Nanobody mutations against the Uup C-terminal domain-containing protein

The target is an ABC transporter Uup C-terminal domain-containing protein from Rubrobacteraceae, possibly just one domain of it: MEREGPEVRAGKERRMAMAEEIRKLELVRDRLRGVEEIAQTYPEGHDMRTRLDDLHLERVISAVEEELRDLWDRTLHPRGT

The starting binder is a 125-residue nanobody, numbered sequentially along its chain: QVQLVESGGGSVQAGGSLRLSCAASGTTDDIYTVGWFRQAPGKEREGVAALDTDYGSTYYADSVKGRFTVSLDNAKNTVYLQMNSLKPEDTALYYCAASIFSARFWGHEEIYIYWGQGTQVTVSA

Modelled complex:
């Protein structure tokens, strides 16, 4: 039975949730970058390359990176109060 | 909770080797990064090396690349820092630390929530 107050427990839970979200988003970004790398193994003009390029994965990656930047900024610069 | 105990520090002549150990006890399921830090007299504490426990990736400060190797023994819940070709500049109090975050910012103390008490390494000219 922990002797921590509810505020300390809630803070710990928020940091754990943030760490999990960061891990998930880093995985998503890495997997999408992997798809882009595979797409580049097809020659220009190949049907599959065109289809993959049309998904605009770079936009999804950019959105994920923006969220990751925000989460990491909050992690590295916690402001208690 | 996680408790970290460092060992393996000591005195050695320049060019020598030491292996530091960081034994972890408690619930380590949420630990995703283990890092080694050091603090020399009169200097700020700095990140030396780190290991990502999921992917096994390792990271090193430029000053120790090629000389230090970090590794993990899962069966013993122990992380090692093998230090070769030691220099007097490596003299410091060495700490291991553990984080619930990924190793993206492995050299930043802010991500580490568990710390050992440190083990002294002294390298004579």
């Amino acid at each position: 039975m922990e002797r921590e107050g509810p505020e300390v427990r809630a803070g710990k839970e928020r940091r754990m949730a943030m760490a999990e979200e960061i891990r998930k988003l880093e995985l998503v970004r890495d997997r999408l970058r992997g798809v882009e790398e595979i797409a580049q193994t097809y020659p220009e003009g190949h049907d599959m390359r065109t289809r993959l390029d049309d998904l605009h994965l770079e936009r999804v990656i950019s959105a994920v990176e923006e969220e990751l930047r925000d989460l990491w900024d909050r992690t590295l610069h916690p402001r208690g109060t | 909770q996680v408790q970290l105990v460092e060992s393996g520090g000591g005195s050695v002549q320049a060019g020598g080797s030491l292996r530091l150990s960081c034994a972890a006890s408690g619930t380590t399921d949420d630990i995703y990064t283990v890092g080694w830090f050091r603090q020399a007299p009169g200097k700020e504490r700095e990140g030396v090396a780190a290991l990502d426990t999921d992917y096994g990736s390792t990271y090193y400060a430029d000053s120790v690349k090629g000389r230090f190797t970090v590794s993990l023994d899962n069966a013993k819940n122990t992380v090692y820092l093998q230090m070769n070709s030691l220099k007097p500049e490596d003299t410091a109090l060495y700490y291991c630390a553990a984080s619930i975050f990924s190793a993206r910012f492995w050299g930043h103390e802010e991500i580490y929530i568990y710390w050992g008490q440190g083990t002294q390494v002294t390298v004579s000219a």

The site is helical, formed by target residues between Lys12 and Leu27 together with Trp72, Thr75 and Leu76. From CDR1, the binder's Asp30 and Tyr32 rest on target Met16 and Arg23, respectively, while CDR3 supplies the other contacts. All structures and binding effects described here come from prediction, and none is measured. Each variant is built on the running best, initially the starting binder, and compared with it.

1. The mutation p.Asp30Glu produces equivalent predicted binding. Asp30 packs against target Met16, whereas the longer glutamate only grazes it, so this CDR1 contact seems to count for little. Asp30 stays.

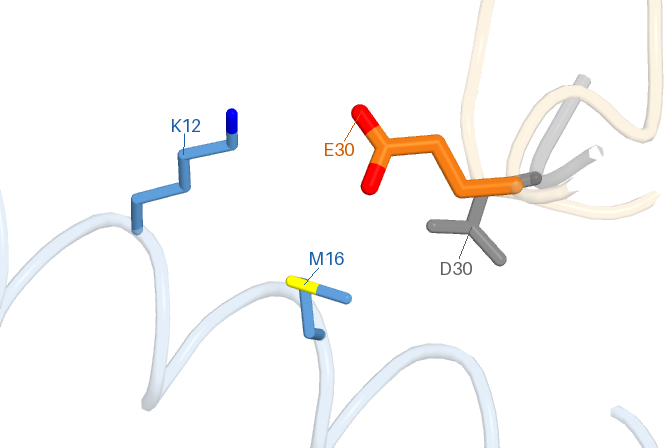
p.Asp30Glu near target Lys12 and Met16, with the old side chain gray, the new one orange and target residues blue. Each close-up shows one of several predicted models, with close polar atoms joined by dashes; the text follows the consensus of the predictions, so the two can differ.

2. Introducing p.Phe101Glu and p.Phe105Tyr lowers the computed affinity sharply, and both are dropped. In CDR3, Phe101 sits among target Arg15, Ala19, Ile22, Trp72 and Thr75, and Phe105 lies on Trp72 and Leu76. The variant cannot be placed reliably. A carboxylate in the largely nonpolar surroundings of 101 is the natural suspect, though the pair leaves that unproven.

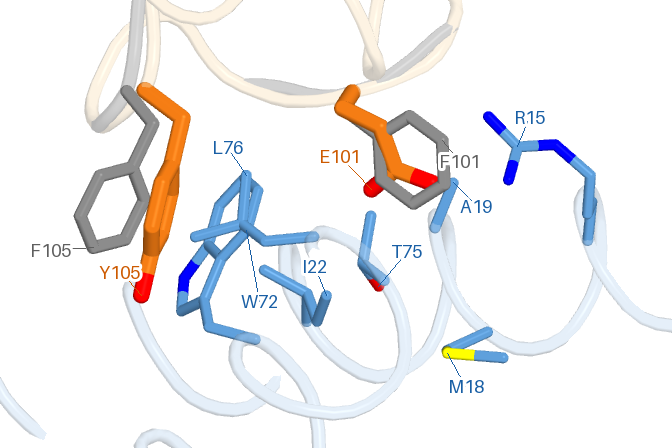
p.Phe101Glu and p.Phe105Tyr overlaid on the earlier pose, with target Arg15, Ala19, Ile22, Trp72 and Leu76.

3. The p.Phe101Leu variant is predicted to bind far worse than the running best. The well-surrounded ring gives way to a smaller, branched side chain, and no dependable pose emerges. Hydrophobicity alone appears insufficient, so Phe101 remains, probably valued for its size and flat shape.

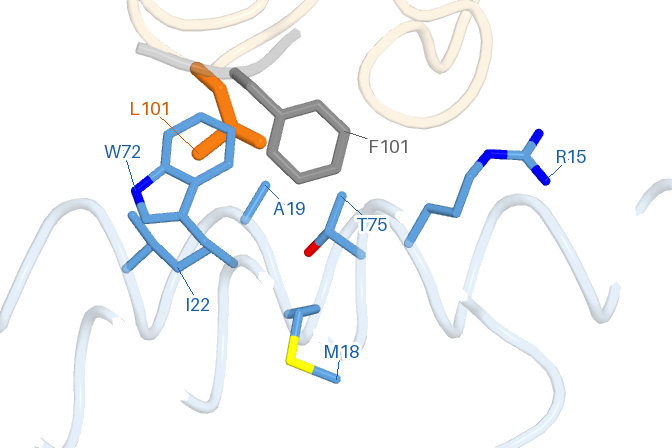
p.Phe101Leu among target Arg15, Met18, Ala19, Ile22, Trp72 and Thr75.

4. Should the binder carry p.Phe105Arg, its affinity is expected to fall. Phe105 covers target Trp72 and Leu76, but with arginine the binding mode becomes uncertain. A flexible, charged side chain presumably suits this nonpolar patch less well than a ring, and it is not kept.

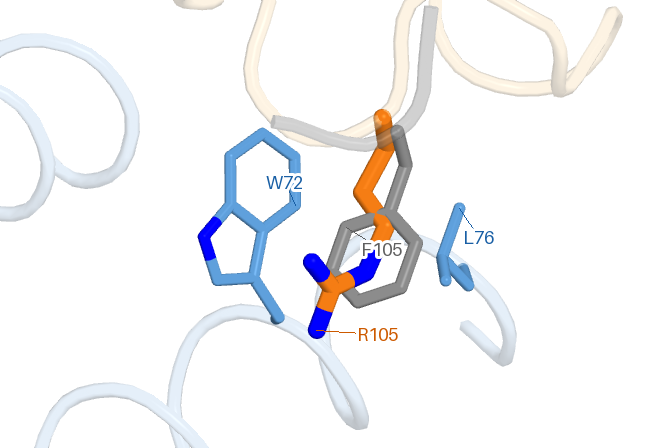
p.Phe105Arg beside target Trp72 and Leu76.

5. With p.His108Tyr, the binder's modelled hold on the target is essentially unchanged. Both rings at this CDR3 position pack against target Leu76, and tyrosine finds no additional partner. The running best retains His108.

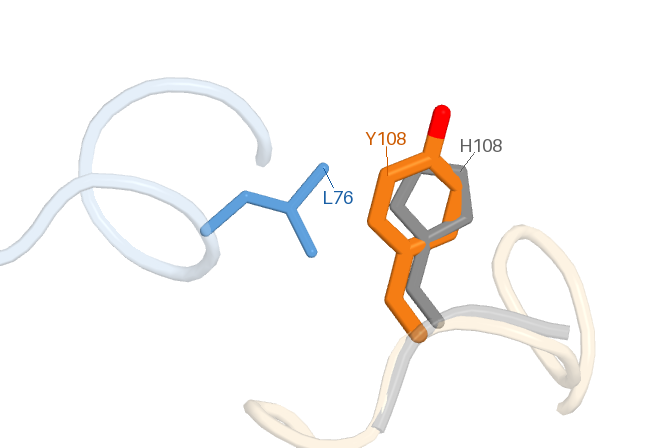
p.His108Tyr next to target Leu76.

6. The mutation p.Ser102Thr produces tighter predicted binding and gives a new running best. Ser102, in CDR3, hydrogen-bonds to target Glu26. Threonine preserves that bond and also packs against Arg23 and Glu26, so its extra methyl group probably improves the fit without sacrificing the hydroxyl.

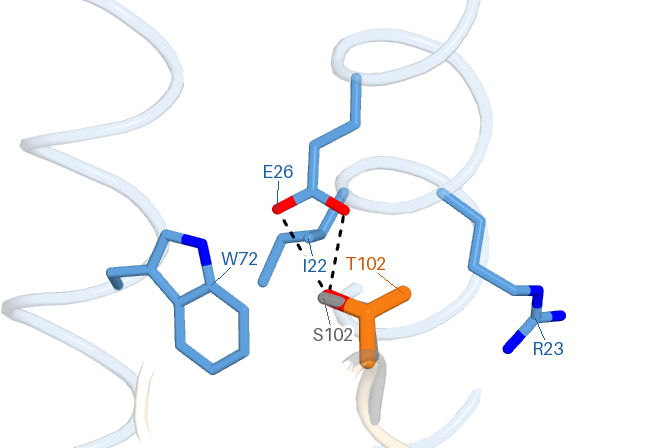
p.Ser102Thr with target Ile22, Arg23, Glu26 and Trp72.

7. Introducing p.His108Trp greatly lowers the predicted affinity. Histidine rests on target Leu76, as tyrosine can, but the tryptophan variant has no well-defined pose. The position may accommodate one ring and lack room for a fused pair. His108 stays.

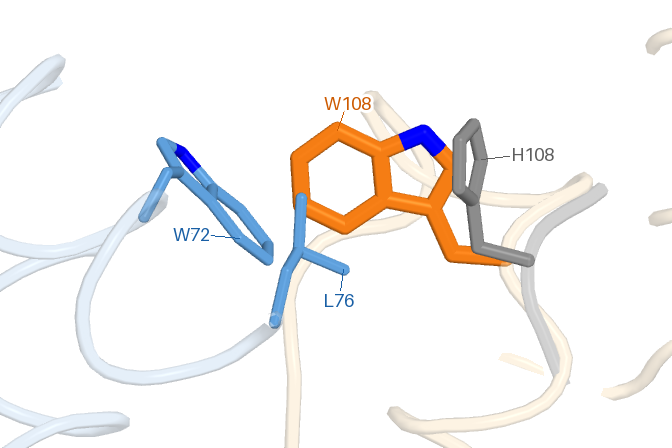
p.His108Trp superimposed on the earlier pose, near target Trp72 and Leu76.

8. The p.Arg104Ser variant is computed to bind better and becomes the running best. Arg104, in CDR3, packs against target Trp72. Serine maintains that contact and adds a hydrogen bond to Glu26, which now engages two binder residues. That bond is the likeliest explanation, although shedding a positive charge may help, since Arg104 lies near target Arg29 in the starting complex.

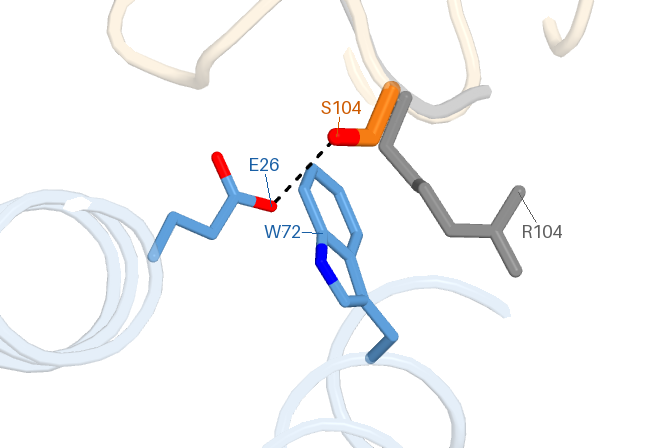
p.Arg104Ser with target Glu26 and Trp72.

9. Should the binder carry p.Ile100Trp, its affinity is predicted to fall steeply. Ile100, in CDR3, fits against target Arg15, Met16 and Ala19 and makes a backbone hydrogen bond with Arg23. Tryptophan leaves the complex without a trustworthy model, perhaps because it is too bulky to lie against the helix. Ile100 is retained.

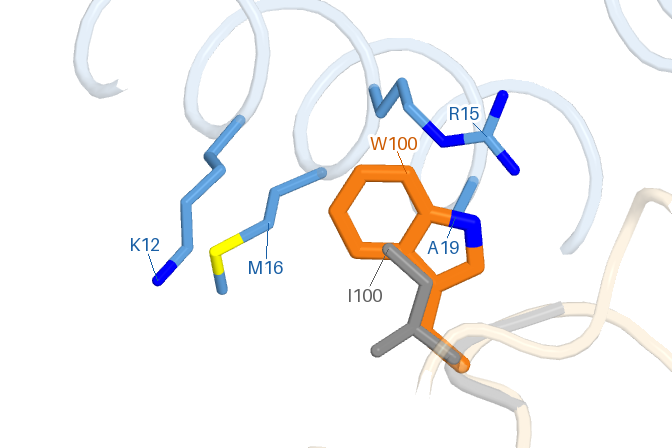
p.Ile100Trp laid onto the earlier pose, with target Lys12, Arg15, Met16 and Ala19.

10. With p.Phe101Tyr and p.Thr102Ser, the modelled hold loosens, and neither is adopted. Tyr101 keeps phenylalanine's contacts with target Ala19, Ile22, Trp72 and Thr75 but loses Arg15. Ser102 still hydrogen-bonds to Glu26 but gives up threonine's packing. Undoing the gain of variant 6 could explain the result, so the cost of tyrosine itself is unclear.

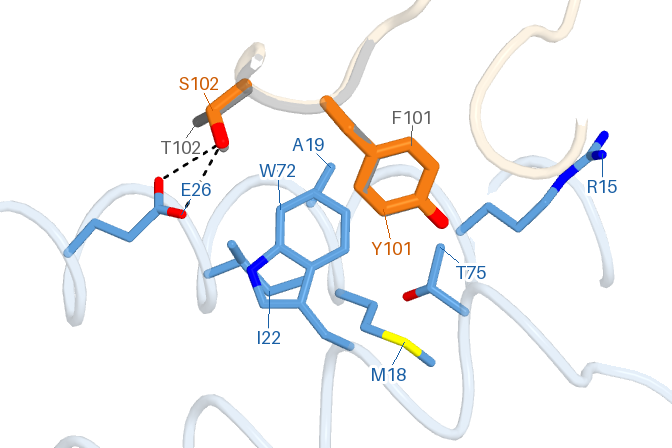
p.Phe101Tyr and p.Thr102Ser with target Arg15, Ala19, Ile22, Glu26, Trp72 and Thr75.

11. Together, p.Ile100Leu and p.Phe101Tyr produce looser predicted binding. Leu100 touches only target Met16, losing the packing on Arg15 and Ala19 and the backbone bond with Arg23, while Tyr101 again misses Arg15. Even an isomer of isoleucine may fit differently here, but the two effects cannot be separated. Both are discarded.

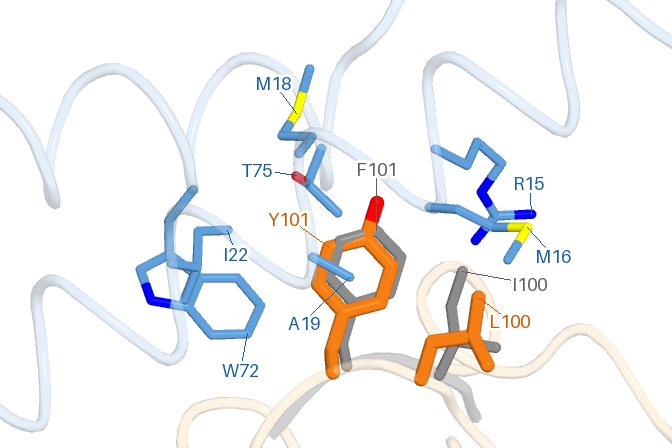
p.Ile100Leu and p.Phe101Tyr with target Arg15, Met16, Ala19, Ile22, Trp72 and Thr75.

12. Introducing p.Phe105Tyr and p.Ile113Asp raises the computed affinity, and both enter the running best. Tyr105 covers target Trp72 and Leu76 just as phenylalanine does. Further along CDR3, Ile113 only brushes target Arg15, whereas aspartate forms a salt bridge with it. The binder's Ile111 also gains a backbone hydrogen bond to that arginine.

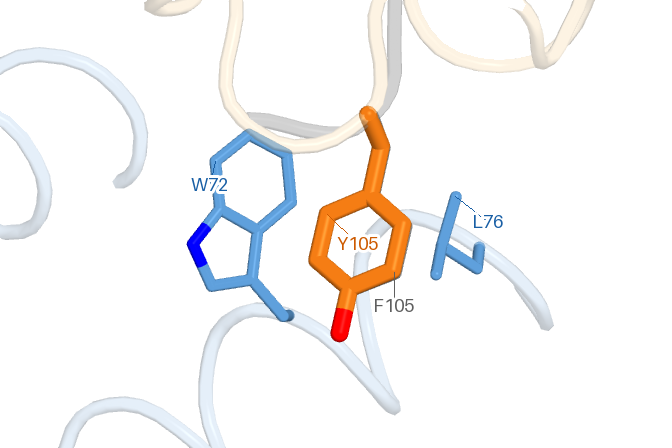
p.Phe105Tyr against target Trp72 and Leu76.

13. The p.Tyr105Phe variant is indistinguishable from the running best in predicted binding. Either ring packs on target Trp72 and Leu76, so the hydroxyl seems dispensable. This reversion isolates p.Ile113Asp as the source of the previous gain, presumably through its pairing with Arg15. Tyr105 is carried forward.

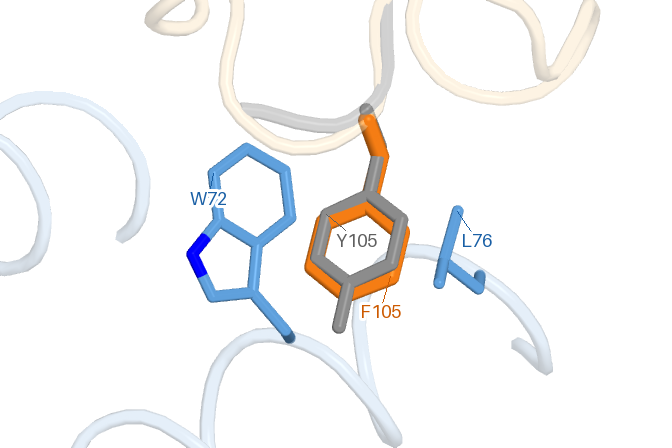
p.Tyr105Phe against target Trp72 and Leu76.

14. Should the binder carry p.Thr102Asp and p.Glu110Ile, its affinity is expected to drop heavily. Thr102 hydrogen-bonds to target Glu26 and packs on it and Arg23, while Glu110, in CDR3, touches Leu76 and makes a backbone hydrogen bond with Arg15. No convincing pose survives. Aspartate could repel Glu26, and isoleucine removes a negative charge near Arg15, so either might be responsible. Neither is kept.

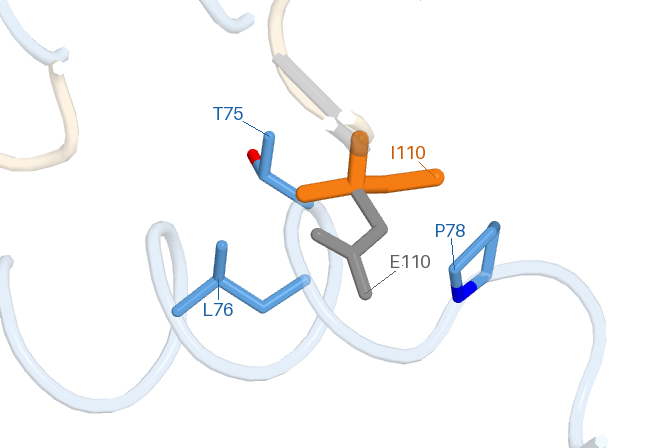
p.Glu110Ile overlaid on the earlier pose, with target Thr75, Leu76 and Pro78.

15. With p.Thr102Lys, the predicted hold loosens greatly. One might expect a salt bridge to target Glu26, but lysine loses both the hydrogen bond and the packing there, retaining only Arg23. It is probably too long for the spot, and it brings a positive charge toward that arginine. Thr102 stays.

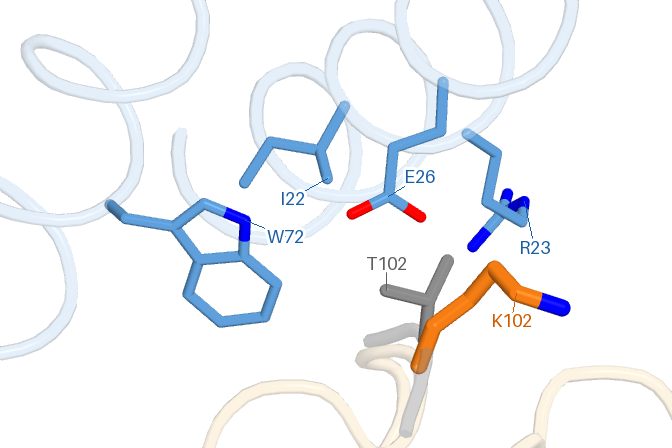
p.Thr102Lys with target Ile22, Arg23, Glu26 and Trp72.

16. The pair p.Tyr32Arg and p.Ile111Phe produces much looser computed binding and is set aside. Tyr32 packs on target Arg23, and Ile111 bonds through its backbone to Arg15, but the variant's placement is unresolved. Arginine facing arginine could be repulsive, or the larger Phe111 could disturb CDR3.

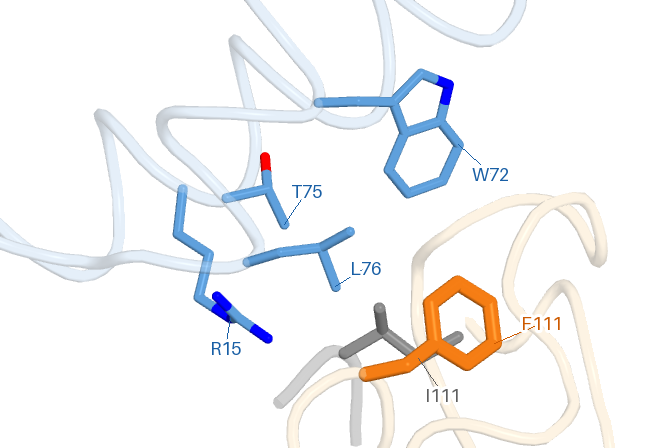
p.Ile111Phe with target Arg15, Trp72, Thr75 and Leu76.

17. Introducing p.Asp30Arg and p.Thr102Asn lowers the predicted affinity, leaving the running best as it is. Arg30 gives up target Met16 and finds no stable partner. Asn102 still hydrogen-bonds to Glu26 but trades threonine's packing for contact with Trp72, and the binder's Ser104 loses its own bond to Glu26. Disruption around that glutamate is a plausible cause, though Arg30 may contribute.

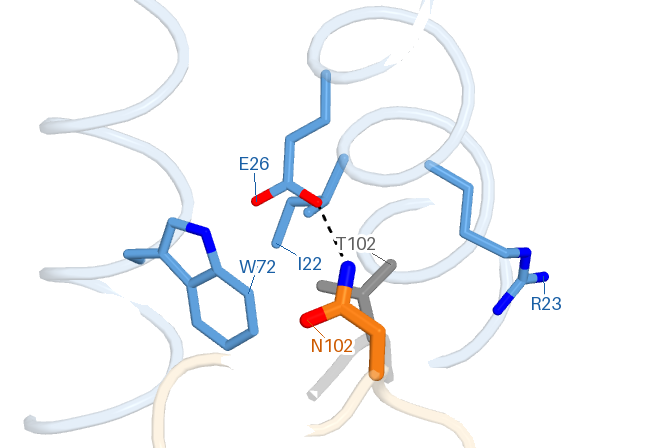
p.Thr102Asn with target Ile22, Arg23, Glu26 and Trp72.

The best design overall is variant 12, carrying p.Ser102Thr, p.Arg104Ser, p.Phe105Tyr and p.Ile113Asp. Its interface is modelled with confidence, and it is predicted to bind far better than the starting nanobody.

Final sequence: QVQLVESGGGSVQAGGSLRLSCAASGTTDDIYTVGWFRQAPGKEREGVAALDTDYGSTYYADSVKGRFTVSLDNAKNTVYLQMNSLKPEDTALYYCAASIFTASYWGHEEIYDYWGQGTQVTVSA

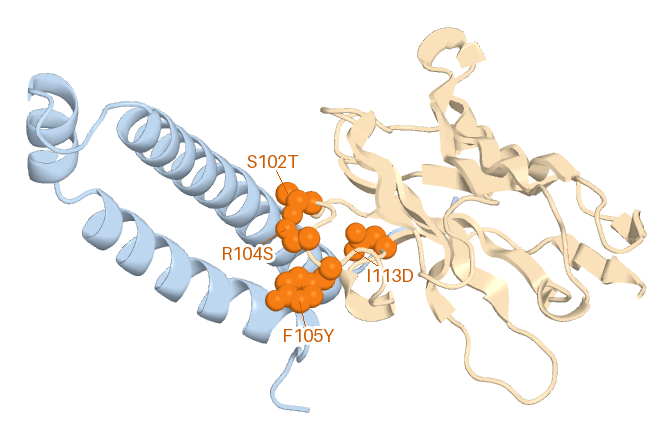
The final complex, with the target pale blue, the binder pale orange and the side chains that differ from the start as orange spheres.

For this target, the predictions favor a nonpolar CDR3 core flanked by well-placed polar groups. The core wants isoleucine at binder position 100, phenylalanine at 101, and either phenylalanine or tyrosine at 105 over target Trp72 and Leu76. On one side, target Glu26 is best met by small hydroxyl-bearing residues, threonine at 102 and serine at 104. On the other, target Arg15 favors aspartate at 113, alongside backbone hydrogen bonds involving binder residues 110 and 111. Position 30 tolerates either acidic residue, and 108 accepts histidine or tyrosine.

The predictions argue against tryptophan at 100 or 108, leucine at 101, lysine at 102 and arginine at 105. Acidic residues at 101 or 102, tyrosine at 101 and arginine in CDR1 also look unpromising, although these appear only in paired mutations.